The target is a helix-turn-helix domain containing protein from an uncultured Caudovirales phage: MSSEIKAMNLPRQQAKLYAALASGTDVLIDDLFRILMDREPPKTAQQHLGPYIVKLNRRLQTHGMVVSPGALKRTYALKKLQVQK

The starting binder is a 125-residue nanobody (VHH): QVQLQESGGGTVQPGGSLKLSCSAAPEPGYIVDWMGWFRQAPGQEREFVAGIFLSIGITYYADSVKGRFTISRDNAMNAVYLQMNSVKAEDTAVYYCAALGGPIRGPSSPSPLYWGQGTQVTVSS

Computed backbone of the complex, before any changes:
Amino acid sequence: MSSEIKAMNLPRQQAKLYAALASGTDVLIDDLFRILMDREPPKTAQQHLGPYIVKLNRRLQTHGMVVSPGALKRTYALKKLQVQK
Amino acid sequence: QVQLQESGGGTVQPGGSLKLSCSAAPEPGYIVDWMGWFRQAPGQEREFVAGIFLSIGITYYADSVKGRFTISRDNAMNAVYLQMNSVKAEDTAVYYCAALGGPIRGPSSPSPLYWGQGTQVTVSS
Repeated sequence: MSSEIKAMNLPRQQAKLYAALASGTDVLIDDLFRILMDREPPKTAQQHLGPYIVKLNRRLQTHGMVVSPGALKRTYALKKLQVQK
Repeated sequence: QVQLQESGGGTVQPGGSLKLSCSAAPEPGYIVDWMGWFRQAPGQEREFVAGIFLSIGITYYADSVKGRFTISRDNAMNAVYLQMNSVKAEDTAVYYCAALGGPIRGPSSPSPLYWGQGTQVTVSS
């Protein structure tokens, strides 16, 4: 079962988030903010990202994936919704 | 709407170095936001290797290549490079360039990944 969706037809901002998170590593909130907003992140950067993460997760859920907090502080990571062997 | 061409593949000894290149040719009115490299060995899924956001220069690497591979960009030539150092047998794969882009106008339009045709890298001892 290929776990990757080769073409999810994402809007540009969601596609940029997905590209950063597709590495499979923890990605800093500040980096995601810079990618989306093209400016230095404020202290409230996580709050600004919230709506974008929610919208991305709506698309990802139909493909067995979720973006959620990573293992490292102030990060997000892409994860599979794993129920299969 | 974005054409990609890889080059630089070949055979290299373990511990050696190789540099891959990828150039993008977007159609007029298209922008490329991100370029990266994926690889696929026979019988395996295509896996991420490295990526770069072209405007801000932020890079990401798979854990398996950190410290050995470096992605870089040449925005004037719409190109990215993958410098592969300290290569291992596990690095043997077809390497694919990928790009994320879309029309400059119409920001709500879907932005699919564009793919090159691939270049073979073989690490042989």

The target site includes the nonpolar residues I5, A15, A19, A20, V27 and I35, the basic residues K6, R12, K16 and R34, the acidic D31 and D38, and a loop from M8 to P11. Numbering is sequential along each chain and follows no antibody scheme. All structures and binding effects here are computed predictions, not measurements.

Each candidate is compared with the parent sequence, the best design so far.

## Candidate 1: W34R

Q: The starting nanobody has no reliable pose, so its W34, in CDR1, has no assignable contacts. Up, down, or flat: predicted binding after W34R?

A: Down. The candidate also lacks a reliable pose, so contacts cannot explain the loss.

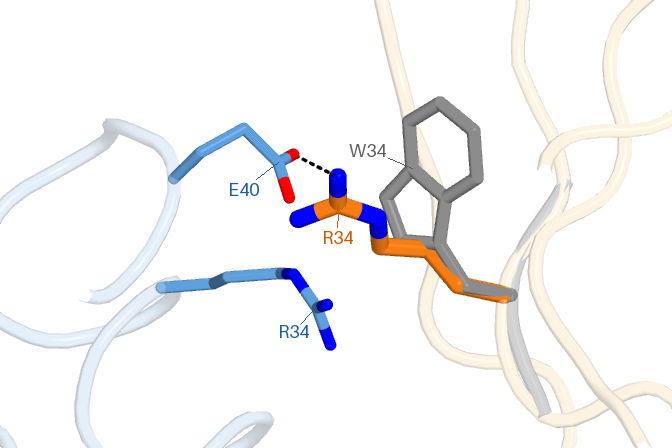
W34R near target R34 and E40, with the old binder laid onto the new pose (old side chain gray, new orange, target residues blue). Throughout, dashed lines are the polar contacts of just the one model drawn; the text follows the consensus of the predictions, so the two can differ.

## Candidate 2: Y60V

Q: Binder Y60, in CDR2, likewise has no defined partners. What happens to predicted binding in the Y60V variant?

A: It goes down. With a small, branched valine here, the nanobody still finds no settled placement, and the cause of the decline is unclear.

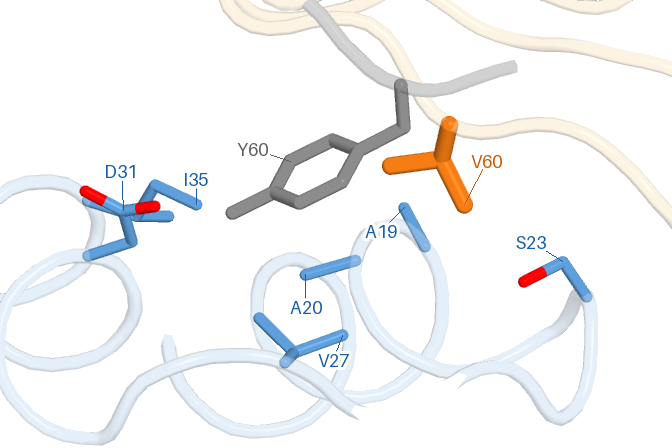
Y60V with target A19, A20, S23, V27, D31 and I35.

## Candidate 3: Y60F

Q: Y60F keeps the ring of that same tyrosine and removes its hydroxyl. How well is this binder expected to bind?

A: Better than before, and it becomes the parent sequence. A defined pose appears, with F60 against target A20 and V27. These nonpolar side chains probably suit a plain ring better than a hydroxyl, which is costly to bury without a hydrogen-bond partner.

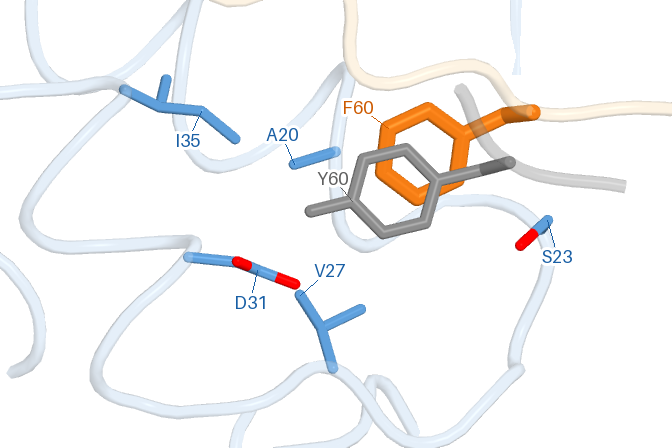
Y60F with target A20, S23, V27, D31 and I35.

## Candidate 4: P110N

Q: Binder P110, in CDR3, rests on target N9. Is the P110N variant predicted to bind more tightly or more loosely than the parent sequence?

A: Neither, and it is not kept. N110 hydrogen-bonds to the backbone of target N9 and contacts N9 and L10. Binder W115 shifts from target S2 to K6, while binder R46 also nears K6. Repulsion between those positive charges may offset the new bond.

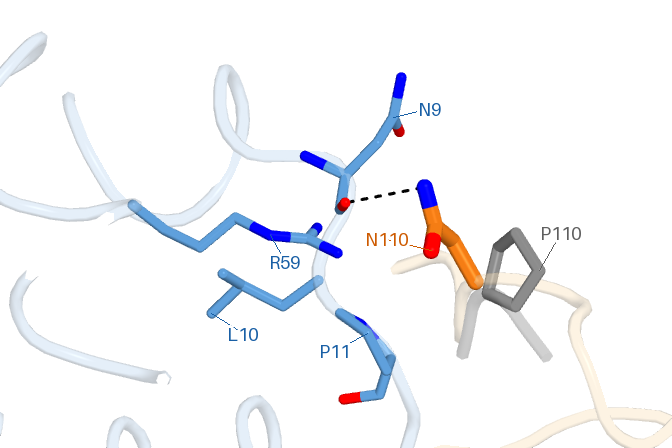
P110N with target N9, L10, P11 and R59.

## Candidate 5: F60I

Q: Binder F60 lies against target A20 and V27. Assume F60I is introduced. Is binding predicted to drop?

A: Yes, sharply, and the pose becomes uncertain. Isoleucine is also hydrophobic, which suggests that the ring's reach and flat shape matter.

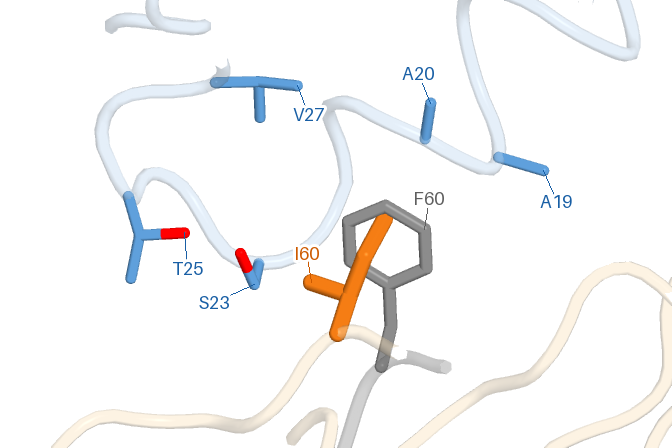
F60I with target A19, A20, S23, T25 and V27.

## Candidate 6: L100A

Q: Binder L100, in CDR3, contacts target A15 and K16. Up, down, or flat: predicted binding after L100A?

A: Far down, with no dependable pose left. Alanine's methyl group is probably too short to cover the helix surface that leucine reaches.

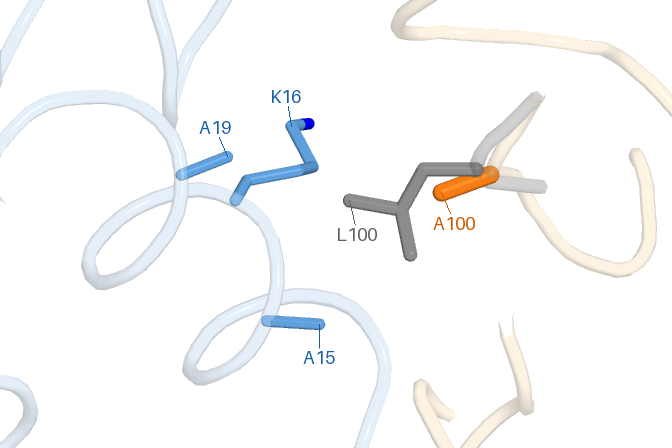
L100A laid onto the earlier design's pose, with target A15, K16 and A19.

## Candidate 7: F60N

Q: F60N puts a small amide in place of the ring touching target A20 and V27. What happens to predicted binding?

A: It goes down, and the nanobody loses its clear placement. Polar asparagine seems a poor match for this nonpolar patch.

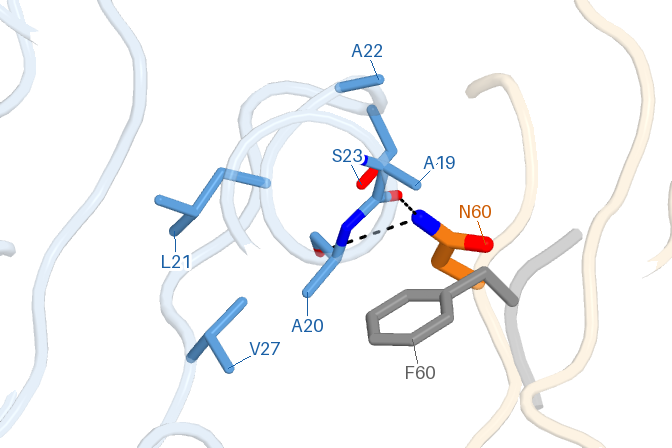
F60N with target A19 through S23 and V27.

## Candidate 8: S109N

Q: Binder S109, in CDR3, shares a backbone-to-backbone hydrogen bond with target R12. After S109N, how well is this binder expected to bind?

A: Less well than before. N109 only grazes target P11 and R12, and the bond is gone. The larger side chain may push the loop's backbone out of alignment.

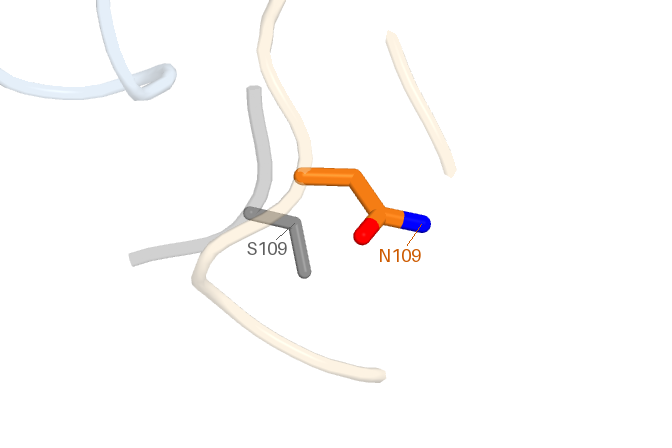
S109N, with no target residue close enough to draw.

## Candidate 9: F53R

Q: Binder F53, in CDR2, sits among target K16, A19, A20 and I35. Is the F53R variant predicted to bind more tightly or more loosely?

A: Much more loosely, with no trustworthy pose. Arginine likely fares badly because it brings a positive charge to a mostly nonpolar patch beside the target's positive K16.

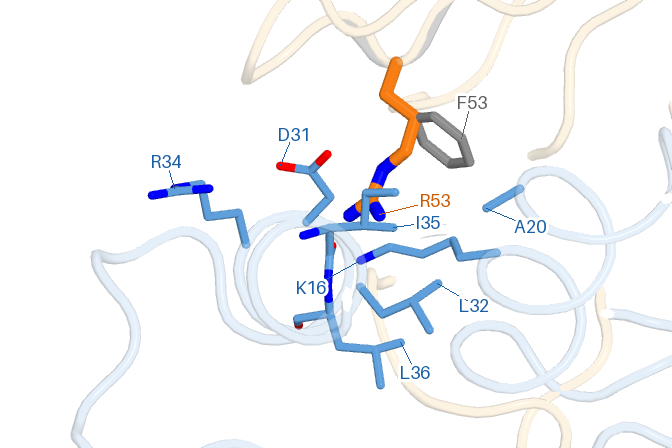
F53R laid onto the earlier design's pose, with target residues including K16, A20 and I35.

## Candidate 10: D33N

Q: Binder D33, in CDR1, contacts target R12 and K16 and forms a salt bridge with R12. Assume D33N is introduced. Is binding predicted to drop?

A: Yes, steeply, and the pose is no longer defined. Asparagine has nearly the same shape but no charge, which points to the salt bridge as the important feature.

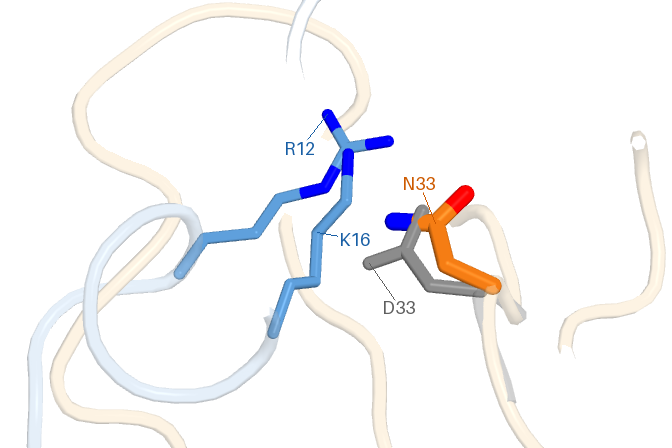
D33N laid onto the earlier design's pose, with target R12 and K16.

## Candidate 11: I104Q

Q: Binder I104, in CDR3, only brushes target R12. Up, down, or flat: predicted binding after I104Q?

A: Flat, so I104 stays. Q104 makes no lasting target contact. Binder I31 gains contact with target R12, while binder L113 leaves target I5. Position 104 appears peripheral enough to accept a polar side chain.

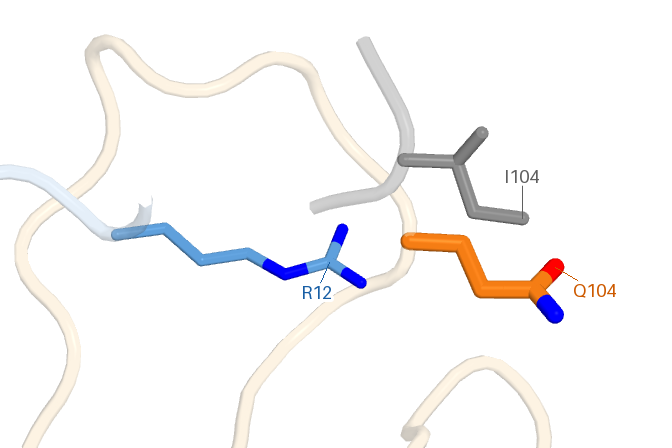
I104Q with target R12.

## Candidate 12: I56L

Q: Binder I56, in CDR2, leans on target R34 and I35. What happens to predicted binding in the I56L variant?

A: It goes down. L56 keeps the same partners, the backbone of binder P103 gains a hydrogen bond to target R12, and binder W115 leaves target S2. These contacts do not clearly explain the loss, though isoleucine's branching may fit better.

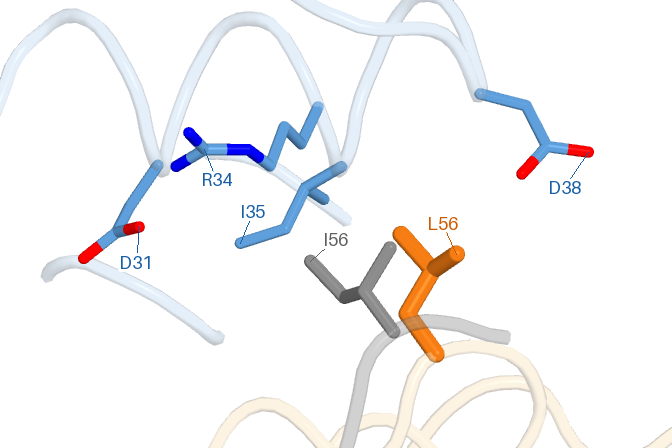
I56L with target D31, R34, I35 and D38.

## Candidate 13: P112I

Q: Binder P112, in CDR3, has no persistent target contact. After P112I, how well is this binder expected to bind?

A: Far better than before, and P112I joins Y60F in the parent sequence. I112 has no persistent contact either. Binder I31 gains target R12, while binder L100, S111 and L113 lose their packing against target K16, R12 and I5, respectively. The contacts leave the gain unexplained; removing proline's backbone constraint may let CDR3 take a more suitable shape.

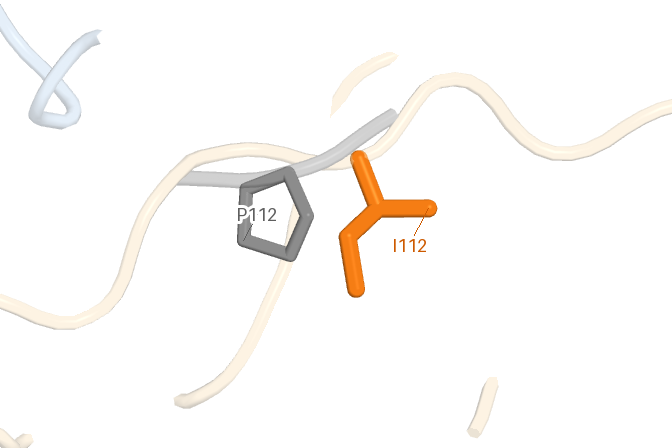
P112I, with no target residue close enough to draw.

## Candidate 14: F53T

Q: Binder F53 still meets target K16, A19, A20 and I35. Is the F53T variant predicted to bind more tightly or more loosely than the parent sequence?

A: Far more loosely, and its placement becomes uncertain. Threonine is uncharged, but probably too small and polar to fill the ring's space.

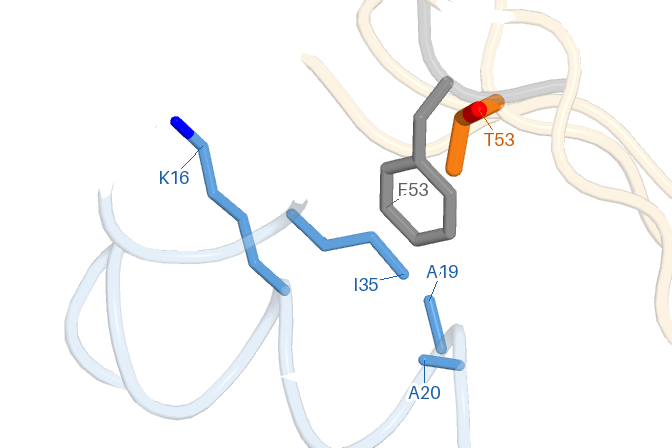
F53T with target K16, A19, A20 and I35.

## Candidate 15: F60W

Q: Binder F60 now touches target A20, S23, V27 and I35. Assume F60W is introduced. Is binding predicted to drop?

A: Yes, greatly, and no reliable pose remains. Tryptophan may be too bulky. Together with tyrosine, valine, isoleucine and asparagine, it suggests that this patch prefers a nonpolar ring of phenylalanine's size.

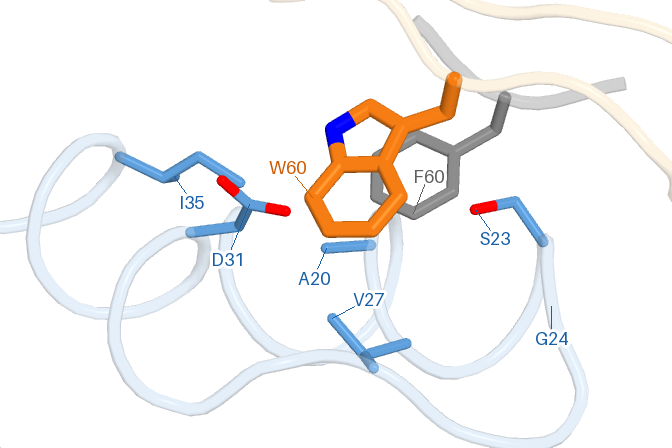
F60W with target A20, S23, G24, V27, D31 and I35.

## Candidate 16: D33L

Q: Binder D33 still pairs with target R12 and lies against R12 and K16. Up, down, or flat: predicted binding after D33L?

A: Far down. L33 touches target R12 but loses the salt bridge and the K16 contact, and binder I31 leaves R12. The backbones of binder P103 and P107 gain hydrogen bonds to R12, apparently too little compensation. As with asparagine, the missing negative charge is the likely cause.

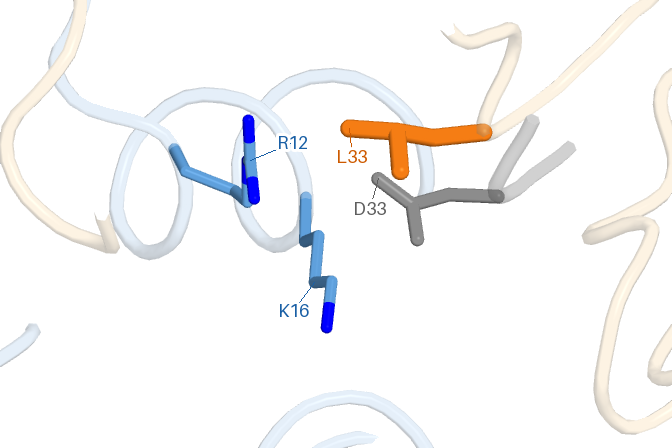
D33L with target R12 and K16.

## Candidate 17: P110N

Q: Binder P110 still rests on target N9, and the parent sequence now carries I112. What happens to predicted binding with P110N in this background?

A: It goes up, and the substitution is kept. N110 hydrogen-bonds to target N9 and lies along N9, L10 and P11. Binder L100 and L113 regain target K16 and I5, respectively, while binder D33 loses packing against R12 but keeps the salt bridge. Since P110N has no clear effect while P112 is present, I112 may help position the loop so that the amide's contacts pay off.

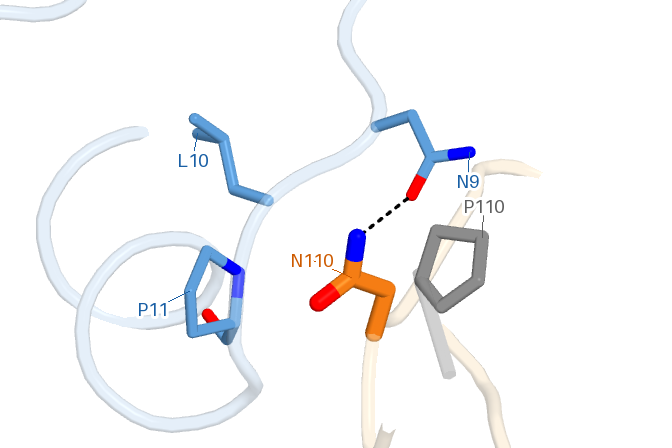
P110N with target N9, L10 and P11.

## Candidate 18: F53M

Q: F53M puts a flexible, nonpolar chain in place of the ring among target K16, A19, A20 and I35. How well is this binder expected to bind?

A: Much less well than before, with no settled pose. Arginine, threonine and methionine all do badly here, suggesting a need for the broad, rigid ring as well as for hydrophobicity.

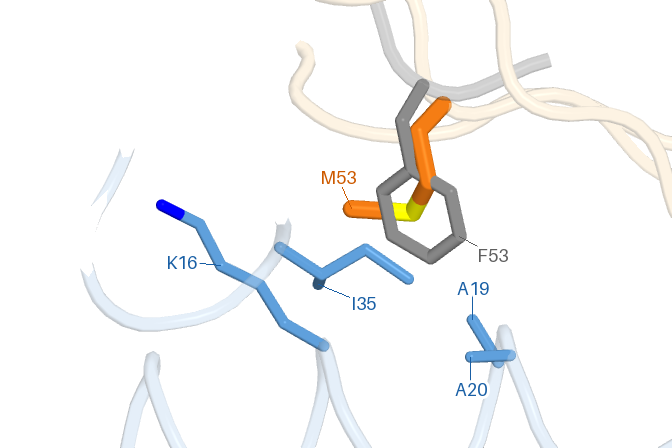
F53M with target K16, A19, A20 and I35.

## The resulting design

The best design carries Y60F, P110N and P112I: QVQLQESGGGTVQPGGSLKLSCSAAPEPGYIVDWMGWFRQAPGQEREFVAGIFLSIGITFYADSVKGRFTISRDNAMNAVYLQMNSVKAEDTAVYYCAALGGPIRGPSSNSILYWGQGTQVTVSS

Its interface is modelled with confidence, and it is predicted to bind far better than the starting nanobody.

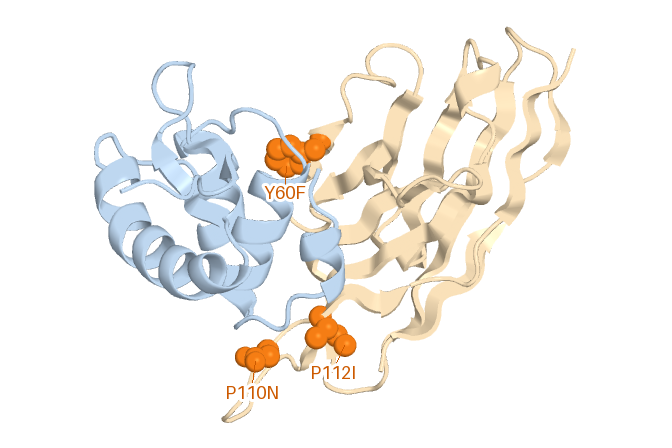
The whole final complex, with the target pale blue, the binder pale orange and the side chains that differ from the start as orange spheres.

## What this target wants

The predictions favor a closely fitted nonpolar core, with binder F53 against target K16, A19, A20 and I35, and binder F60 against target A20, S23, V27 and I35. Phenylalanine outperforms every alternative tried at both positions. Alongside, they favor leucine over alanine at binder position 100, facing target A15 and K16, and isoleucine over leucine at 56, facing target R34 and I35.

They also favor a negative charge at binder position 33, where aspartate pairs with target R12. Along the target's N9 to P11 loop, the preferred binder residues are S109, I112 and N110, with the asparagine helping only once isoleucine replaces P112.

The substitutions to avoid, on these predictions, are those that replace either phenylalanine, neutralize D33, shorten L100, or put leucine at 56 or asparagine at 109. Even a similar side chain can lower predicted binding, and a new hydrogen bond does not guarantee a gain.